User: The target is a DUF4440 domain-containing protein from Bacteria candidate phyla, and the binder is a nanobody.

Target sequence: MSVPPLRVVTPAQLRQMFNDHDFWARAERGELQQRLLKESHPSPPRATLPFCTRSQIIAYLDASGAKVALVHQYLRPDGSLGASGRPDPKRLLLHGTLYVVV

Starting design: QVQLQESGGGLVAAGGSLRLSCAASGNDINFIITGWYRQAPGKERELVASIFSNGFTIYADSVKGRFTISRDNAKNTVYLAMASLKPEDTAVYYCAAEGWFLDTPPNDDGDEYDYWGQGTQVTVSS

Computed backbone of the complex, before any changes:
């Protein structure tokens, strides 16, 4: 077992790929499964987010169960997303290449 | 299950050198990133250096030019060579790694790293 070929990109480049390939929309409509990997209270400076907001690391899985994205988000108690209001991608597997930010 | 074990810490005089080792053991130890973090008493944990599976490396500004991270894939071991040590380098040094498989252990604070070692103490005397 080996890791996919890996490329380091900027956060802006990764966000562009995330948006261009509709990862979030596909996850919201169930085409990609979402699996919560971690949940915690926000650390400073994010501690000013609304009370009971959670910092979450979520994997998006394709139909075969393979992880294709790793995202970070802030989840408010009412179910809406905090901070930017969007998931922030950290890792994307796209066309057999793993794209990562530092 | 995956375990990371640091070794090579100790007491060294300022200007001296040490080499830390992070040996990985367990099933499916194909990491995409392995890195060294350090934490001095009363301070936040900080990144020292990371090495990616494609050989890309990152260093904190405070250690650039003095520390070198490297990997021996045959031994599943990552090294941190530390030279020109200063008292400010005194800390517990932790090895951490991230894999690209679904079996990731929890970590706090939204870090990308899935696995952490127990730490090894480095003390630099003046």
């Amino acid at each position: 077992m080996s890791v996919p070929p890996l490329r380091v990109v900027t956060p802006a480049q990764l966000r562009q790929m995330f948006n261009d390939h509709d990862f979030w929309a596909r996850a919201e409509r169930g085409e990609l499964q979402q699996r919560l990997l971690k949940e915690s209270h926000p650390s400073p400076p994010r501690a000013t987010l609304p009370f009971c907001t959670r910092s979450q690391i979520i994997a998006y899985l394709d139909a075969s169960g393979a992880k294709v994205a790793l995202v970070h988000q802030y989840l408010r108690p009412d179910g809406s997303l905090g901070a930017s209001g969007r998931p922030d991608p950290k890792r994307l597997l796209l066309h057999g290449t793993l794209y990562v930010v530092v | 299950q995956v375990q990371l074990q640091e070794s090579g810490g100790g007491l060294v005089a300022a200007g001296g050198s040490l080499r830390l080792s992070c040996a990985a053991s367990g099933n499916d130890i194909n990491f995409i990133i392995t890195g060294w973090y350090r934490q001095a008493p009363g301070k936040e944990r900080e990144l020292v250096a990371s090495i990616f599976s494609n050989g890309f490396t990152i260093y904190a500004d405070s250690v650039k030019g003095r520390f070198t991270i490297s990997r021996d894939n045959a031994k599943n071991t990552v090294y941190l060579a530390m030279a020109s040590l200063k008292p400010e380098d005194t800390a517990v040094y932790y090895c951490a790694a991230e894999g690209w498989f679904l079996d990731t252990p929890p970590n706090d604070d939204g870090d990308e790293y899935d696995y952490w070692g127990q730490g090894t103490q480095v003390t630099v005397s003046s």

How does the design sit?

Expert: All structures and binding outcomes here are predictions; none is measured. Numbering runs sequentially along each chain.

In the binder's CDR1, Asn30 hydrogen-bonds to the backbone of target Met1, and Ile32 rests on target Val3, Leu6 and Leu98. In CDR2, Phe52, Asn54, Phe56 and Ile58 cover a hydrophobic patch formed by target Leu6, Val8, Val100 and Val102. In CDR3, Glu98 makes a salt bridge with target Arg91, while Trp100 nestles among target Pro4, Lys67, Val68, Ala69, Arg91 and Leu98.

Each step mutates the parent sequence, the best design so far, and is compared with it.

User: Gain, loss or no change from Asn30Met + Ile58Arg + Asn107Glu?

Expert: A large predicted loss, with no reliable pose. Methionine lacks Asn30's hydrogen-bonding amide, arginine brings charge toward target Val102, and glutamate replaces the asparagine touching target Lys38. Their effects cannot be separated.

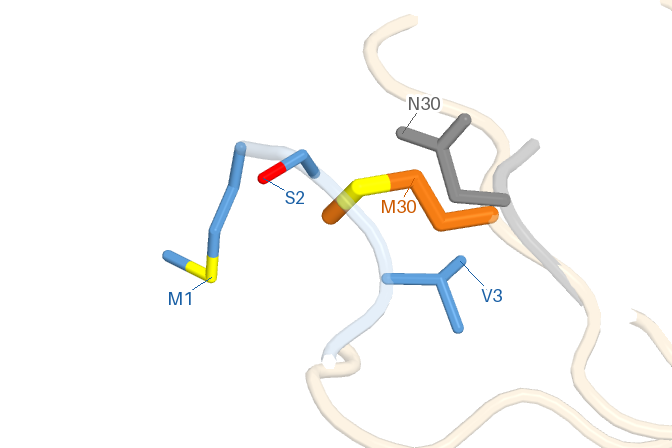
Asn30Met near target Met1, Ser2 and Val3, with the old side chain gray, the new one orange and target residues blue. These views use one predicted model apiece and draw its polar contacts as dashes; only those that persist from model to model count as bonds in the text.

User: Where does Phe56Met + Trp100Arg + Gly110Trp stand relative to the parent sequence?

Expert: Far behind in predicted binding, with no dependable placement. Arginine replaces Trp100's broad ring beside target Lys67 and Arg91, where positive charges could repel. Losing Phe56's ring on target Val8, or adding bulk near target Ser40, may also contribute.

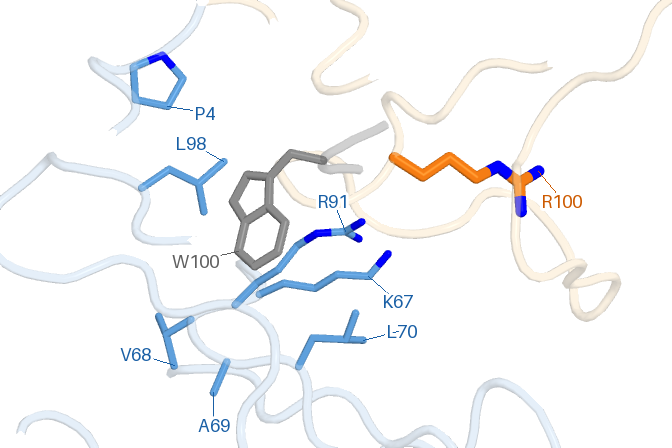
Trp100Arg among target Pro4, Lys67, Val68, Arg91 and Leu98.

User: Explain what Ile32Glu + Leu102Phe does to binding.

Expert: It severely impairs predicted binding, leaving the pose uncertain. Glutamate would be costly to bury against Ile32's nonpolar partners, target Val3, Leu6 and Leu98. Phenylalanine might also fit poorly where Leu102 meets target Leu61.

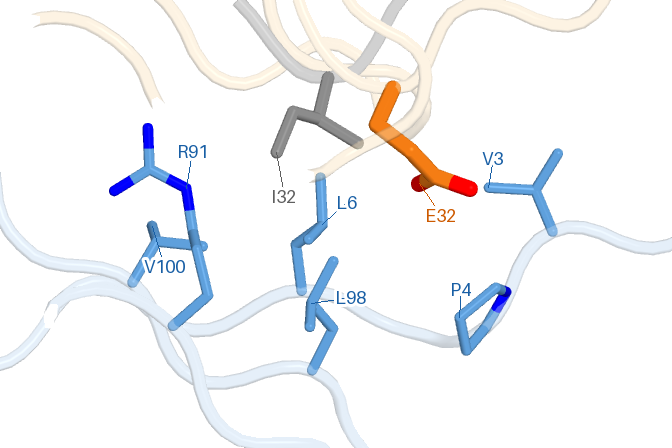
Ile32Glu beside target Val3, Leu6 and Leu98.

User: Does Ile58Leu + Glu98Lys + Asn107Leu bring stronger binding?

Expert: No, predicted binding weakens greatly, and no clear pose emerges. Lysine turns Glu98's attraction to target Arg91 into likely repulsion. That is a plausible cause, though the leucines also alter side chains touching target Val102 and Lys38.

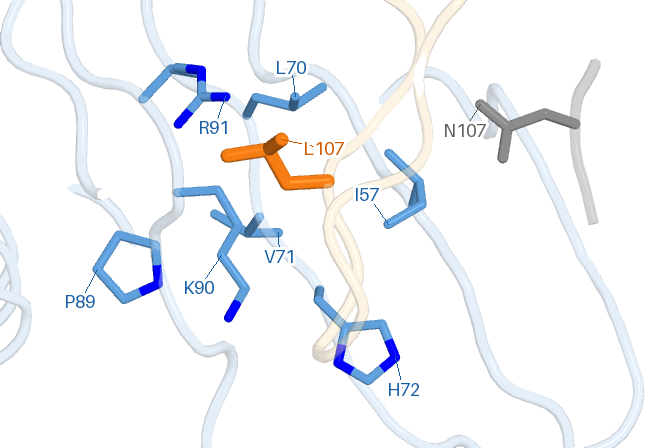
Asn107Leu overlaid on the parent's pose, with target Ile57, Leu70 and Arg91.

User: Suppose Trp100Tyr + Pro105Ile were present. Would this be a poorer binder?

Expert: Yes, a much poorer one in the model, without a trustworthy pose. Tyrosine is aromatic but smaller, and may not span Trp100's site from target Pro4 to Leu98. Pro105 has no lasting target contact, but replacing it could reshape CDR3.

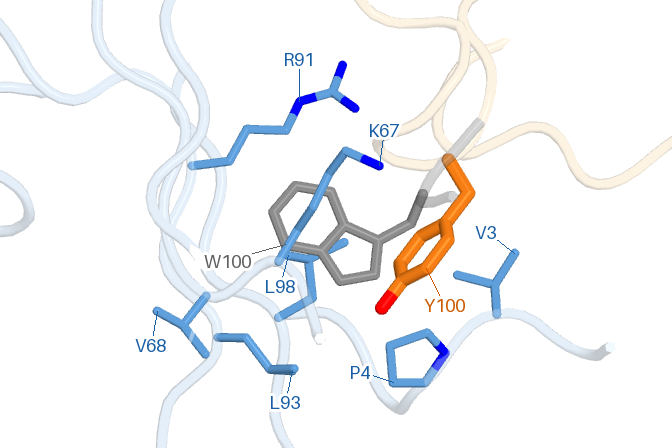
Trp100Tyr among target Pro4, Lys67, Val68, Arg91 and Leu98.

User: Verdict on Asn30Glu + Phe56Tyr + Asn107Tyr?

Expert: Neutral in the prediction, so the parent sequence stays. Glu30 trades the hydrogen bond to target Met1 for one to target Val3's backbone, and leans on target Ser2 and Val3. Tyr56 keeps a ring on target Val8. Tyr107 gives up target Lys38, suggesting that contact is dispensable.

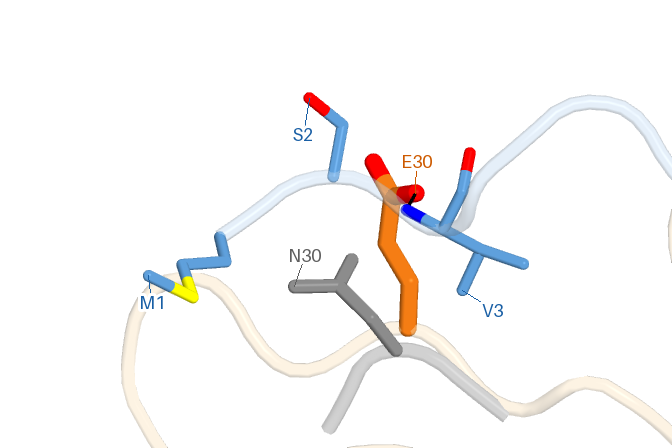
Asn30Glu beside target Met1, Ser2 and Val3.

User: Gain, loss or no change from Ile58Asn + Pro106Gly?

Expert: A predicted gain, and this becomes the parent sequence. Asn58 still touches target Val102, while Gly106 drops proline's glancing contact with target Lys38. Elsewhere, binder Tyr113 settles against target Leu37 and Ile57. Binder Asn30 now rests on target Met1 without its hydrogen bond, and binder Asp111 loses its backbone bond to target Lys38. Glycine's flexibility may let CDR3 reseat, but neither mutation is tested alone.

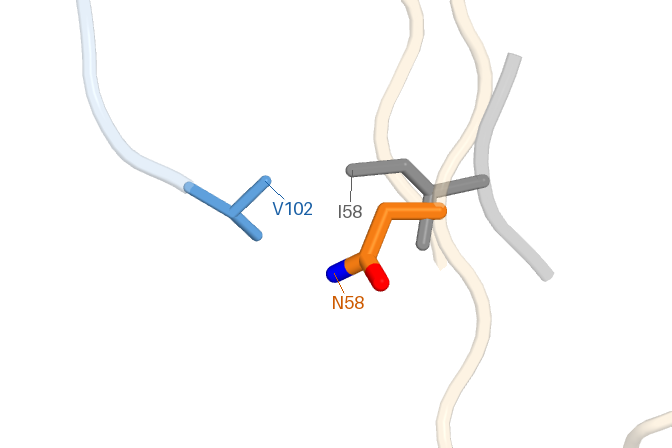
Ile58Asn beside target Val102.

User: Where does Asp103Phe + Asp111Glu stand against the parent sequence?

Expert: Behind it in predicted binding. In this parent, Asp111 forms a salt bridge with target Arg35; the longer Glu111 keeps the charge but holds no contact. Phe103, replacing a noncontacting aspartate, only grazes target Gly65. Binder Tyr113 leaves target Ile57 and Leu70, though binder Asn30 regains its hydrogen bond. CDR3 seems to lose contacts without useful replacements.

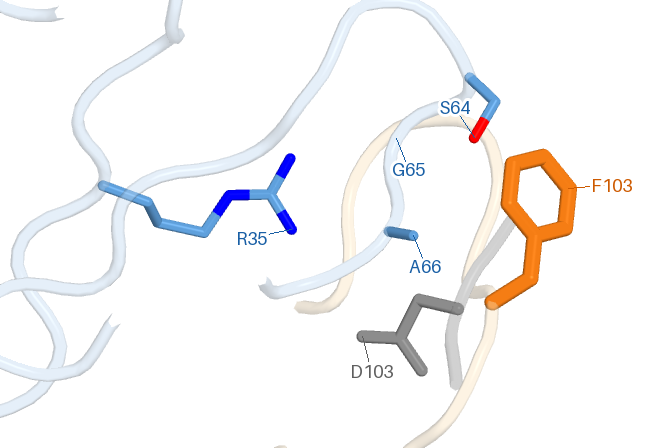
Asp103Phe near target Arg35, Ser64, Gly65 and Ala66.

User: Explain what Asn54Leu + Phe56Pro + Pro105Val does to binding.

Expert: It sharply impairs predicted binding, and the placement becomes unreliable. Leucine cannot reproduce Asn54's side-chain hydrogen bonding at target Leu6's backbone. Proline removes the ring covering target Val8 and Val102 and may distort CDR2. Pro105, which touches target Gly65 in this parent, changes too, so the cause stays open.

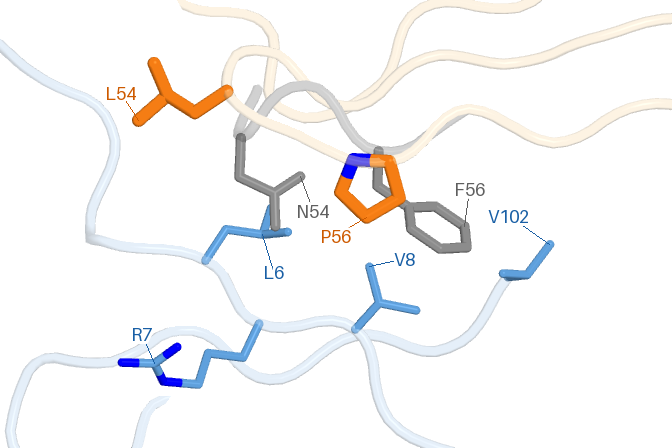
Asn54Leu + Phe56Pro overlaid on the parent's pose, with target Leu6, Arg7, Val8 and Val102.

User: Does Leu102Lys + Tyr113Pro bring stronger binding?

Expert: No, predicted binding is far weaker, and the pose shifts. Leu102 brushes target Pro4 and Leu93, whereas Lys102 sits near the like charge of target Arg91. Pro113 abandons tyrosine's contacts with target Leu37, Ile57 and Leu70. Binder Phe101 displaces Trp100 at target Lys67 and Val68, and binder Phe52 leaves target Val102. Repulsion and lost packing could both contribute.

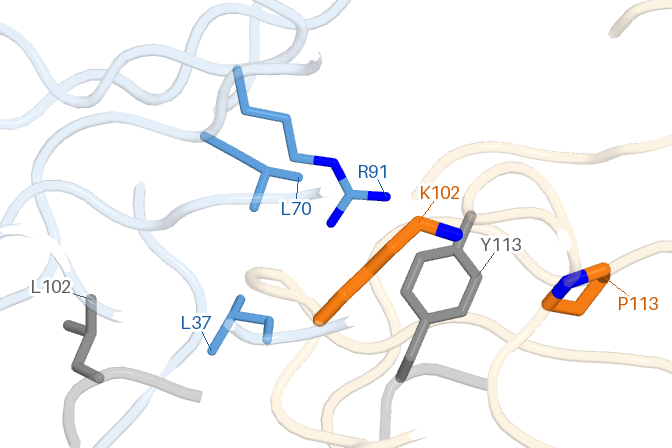
Leu102Lys + Tyr113Pro, with the parent overlaid on the new pose, near target Leu37, Leu70 and Arg91.

User: Suppose Ile29Phe + Ile33Val + Phe52Glu were present. Would binding be poorer?

Expert: Yes, far poorer by prediction, with no settled pose. Ile29 has no stable contact and Ile33 only skims target Arg91. The likeliest cause is therefore Phe52Glu, which swaps a ring for a charge against target Leu6, Val8, Val100 and Val102.

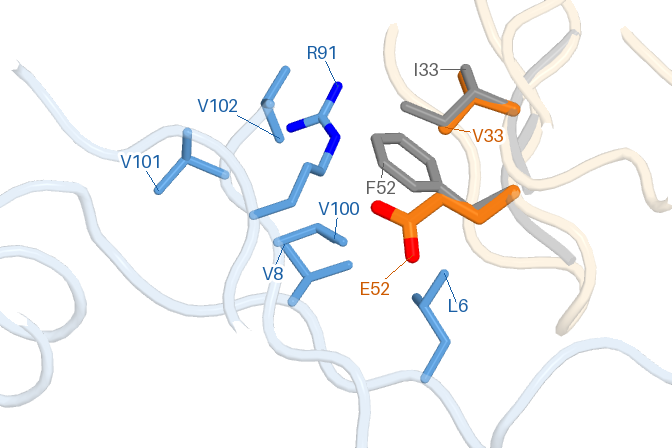
Phe52Glu + Ile33Val overlaid on the parent's pose, with target Leu6, Val8, Arg91, Val100 and Val102.

User: Verdict on Asp28Asn + Ile29Thr + Asp111Asn?

Expert: Beneficial in the prediction, and it becomes the parent sequence. Asn28 touches target Met1 more lightly than aspartate does, and position 29 still makes no regular contact. Asn111 moves from target Arg35 to Lys38. Binder Glu112 takes over the Arg35 salt bridge and pairs backbone to backbone with target Leu37, while binder Leu102 reaches target Lys67. Removing negative charge may let the acidic CDR3 rearrange, though no mutation earns the credit alone.

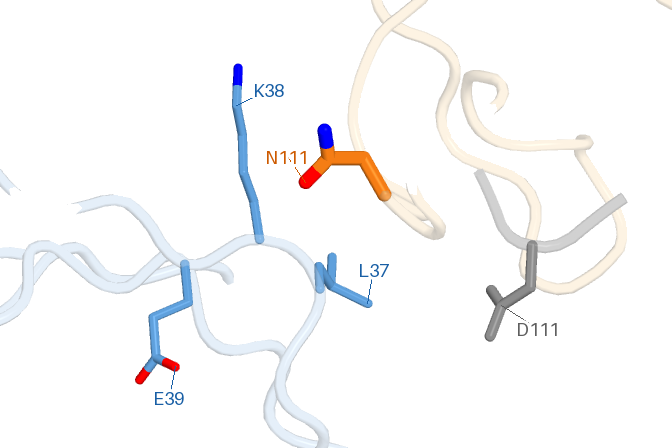
Asp111Asn, with the parent overlaid on the new pose, beside target Leu37, Lys38 and Glu39.

User: Gain, loss or no change from Ile33Leu + Phe56Tyr?

Expert: Essentially no predicted change, so neither is kept. Leu33 skims target Arg91 as isoleucine does, and Tyr56 covers target Val8 and Val102 like phenylalanine. Some peripheral contacts shuffle, but both swaps preserve the local chemistry, and the added hydroxyl again seems tolerated.

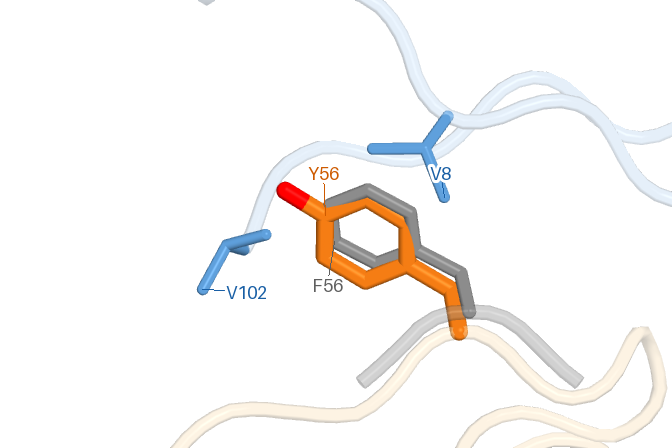
Phe56Tyr beside target Val8 and Val102.

User: Where does Ile33Asp + Glu98Leu stand against the parent sequence?

Expert: Far behind in the prediction, with no credible pose. Leucine cannot form Glu98's salt bridge with target Arg91. Aspartate at position 33 offers another acid nearby, but it evidently does not compensate and may itself disturb the nanobody's packing.

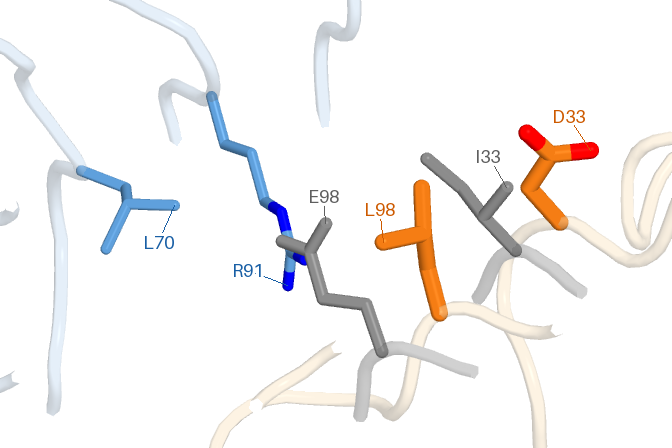
Glu98Leu + Ile33Asp near target Leu70 and Arg91.

User: Explain what Pro105Leu + Asp109Gly does to binding.

Expert: It leaves predicted binding about unchanged, and the parent sequence stays. Neither position holds a target contact before or after. Binder Asn111 leaves target Lys38 and binder Glu112 loses its backbone bond to target Leu37, apparently at little cost. Proline thus seems unnecessary at position 105 in this parent.

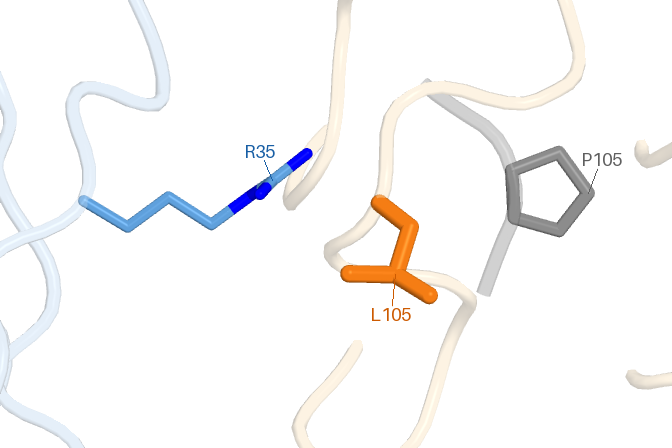
Pro105Leu, with the parent overlaid on the new pose, and target Arg35.

User: Does Ile32Trp + Ser53Leu + Glu112Ser bring stronger binding?

Expert: No, predicted binding falls steeply and the pose is undetermined. Tryptophan may overfill Ile32's site on target Val3, Leu6 and Leu98, with leucine adding bulk where Ser53 grazes the same patch. Serine also removes the charge Glu112 presents to target Arg35.

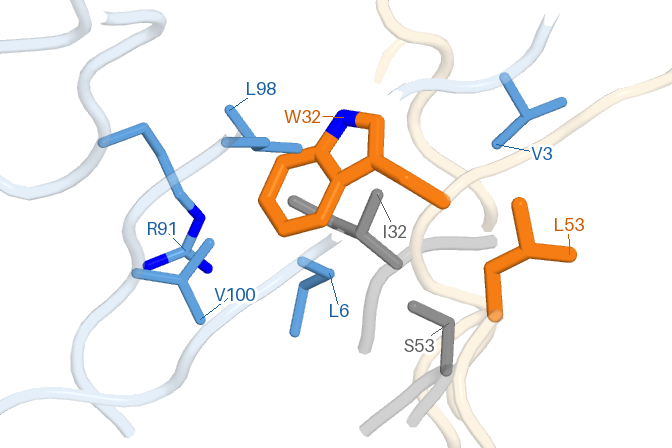
Ile32Trp + Ser53Leu near target Val3, Leu6, Leu98 and Val100.

User: Suppose Phe101Tyr + Leu102Ile + Tyr113Phe were present. Would binding be poorer?

Expert: No, it is predicted to be about as good, so the parent sequence stays. Tyr101 keeps target Met1, adds Val3 and hydrogen-bonds to Ser2's backbone. Ile102 keeps target Lys67 but loses Leu61. Phe113 exchanges packing on target Lys38, Ile57 and Leu70 for a backbone hydrogen bond to Lys38. Binder Glu112 loses its salt bridge and backbone bond, so gains may offset losses, or these contacts may matter little.

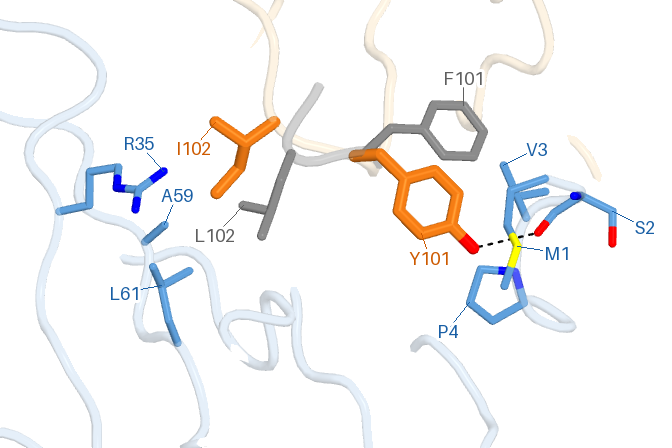
Phe101Tyr + Leu102Ile near target Met1, Ser2, Val3 and Leu61.

User: Which design is best overall?

Expert: The one carrying Asp28Asn + Ile29Thr + Ile58Asn + Pro106Gly + Asp111Asn. Its predicted binding is far better than the starting design's, with moderate confidence in the interface.

Final design: QVQLQESGGGLVAAGGSLRLSCAASGNNTNFIITGWYRQAPGKERELVASIFSNGFTNYADSVKGRFTISRDNAKNTVYLAMASLKPEDTAVYYCAAEGWFLDTPGNDDGNEYDYWGQGTQVTVSS

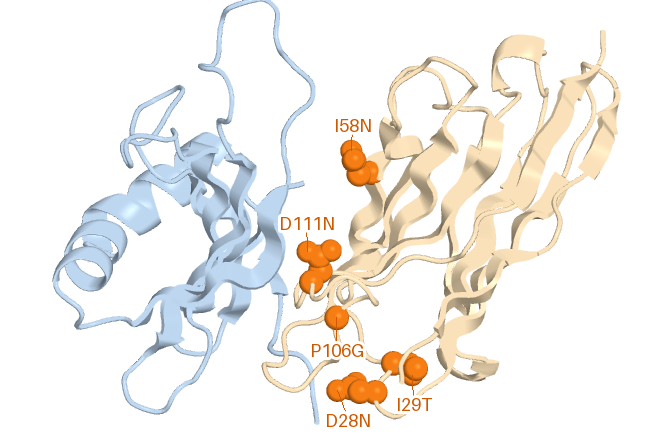
The whole final complex, with the target pale blue, the binder pale orange and side chains that differ from the start as orange spheres.

User: What does this target want from a binder?

Expert: Since mutations come in groups, single-position lessons are inferences. The predictions favor a medium-sized aliphatic residue at binder position 32 against target Val3, Leu6 and Leu98. They favor Phe52 and either phenylalanine or tyrosine at 56 over the patch around target Val8, with Asn54 bonding to target Leu6's backbone. In CDR3, they favor Trp100's large ring and Glu98's negative charge beside target Arg91.

The edges are more adaptable. The best predicted design has a small polar residue at 58, glycine at 106 and a neutral amide at 111. Its Glu112 and Asp114 pair with target Arg35 and Lys38, and its Tyr113 lies on target Ile57 and Leu70, though that arrangement can vary.

The predictions argue against charges on the hydrophobic patches, positive side chains near target Arg91, extra bulk at binder positions 32 and 53, and proline in place of the rings at 56 and 113.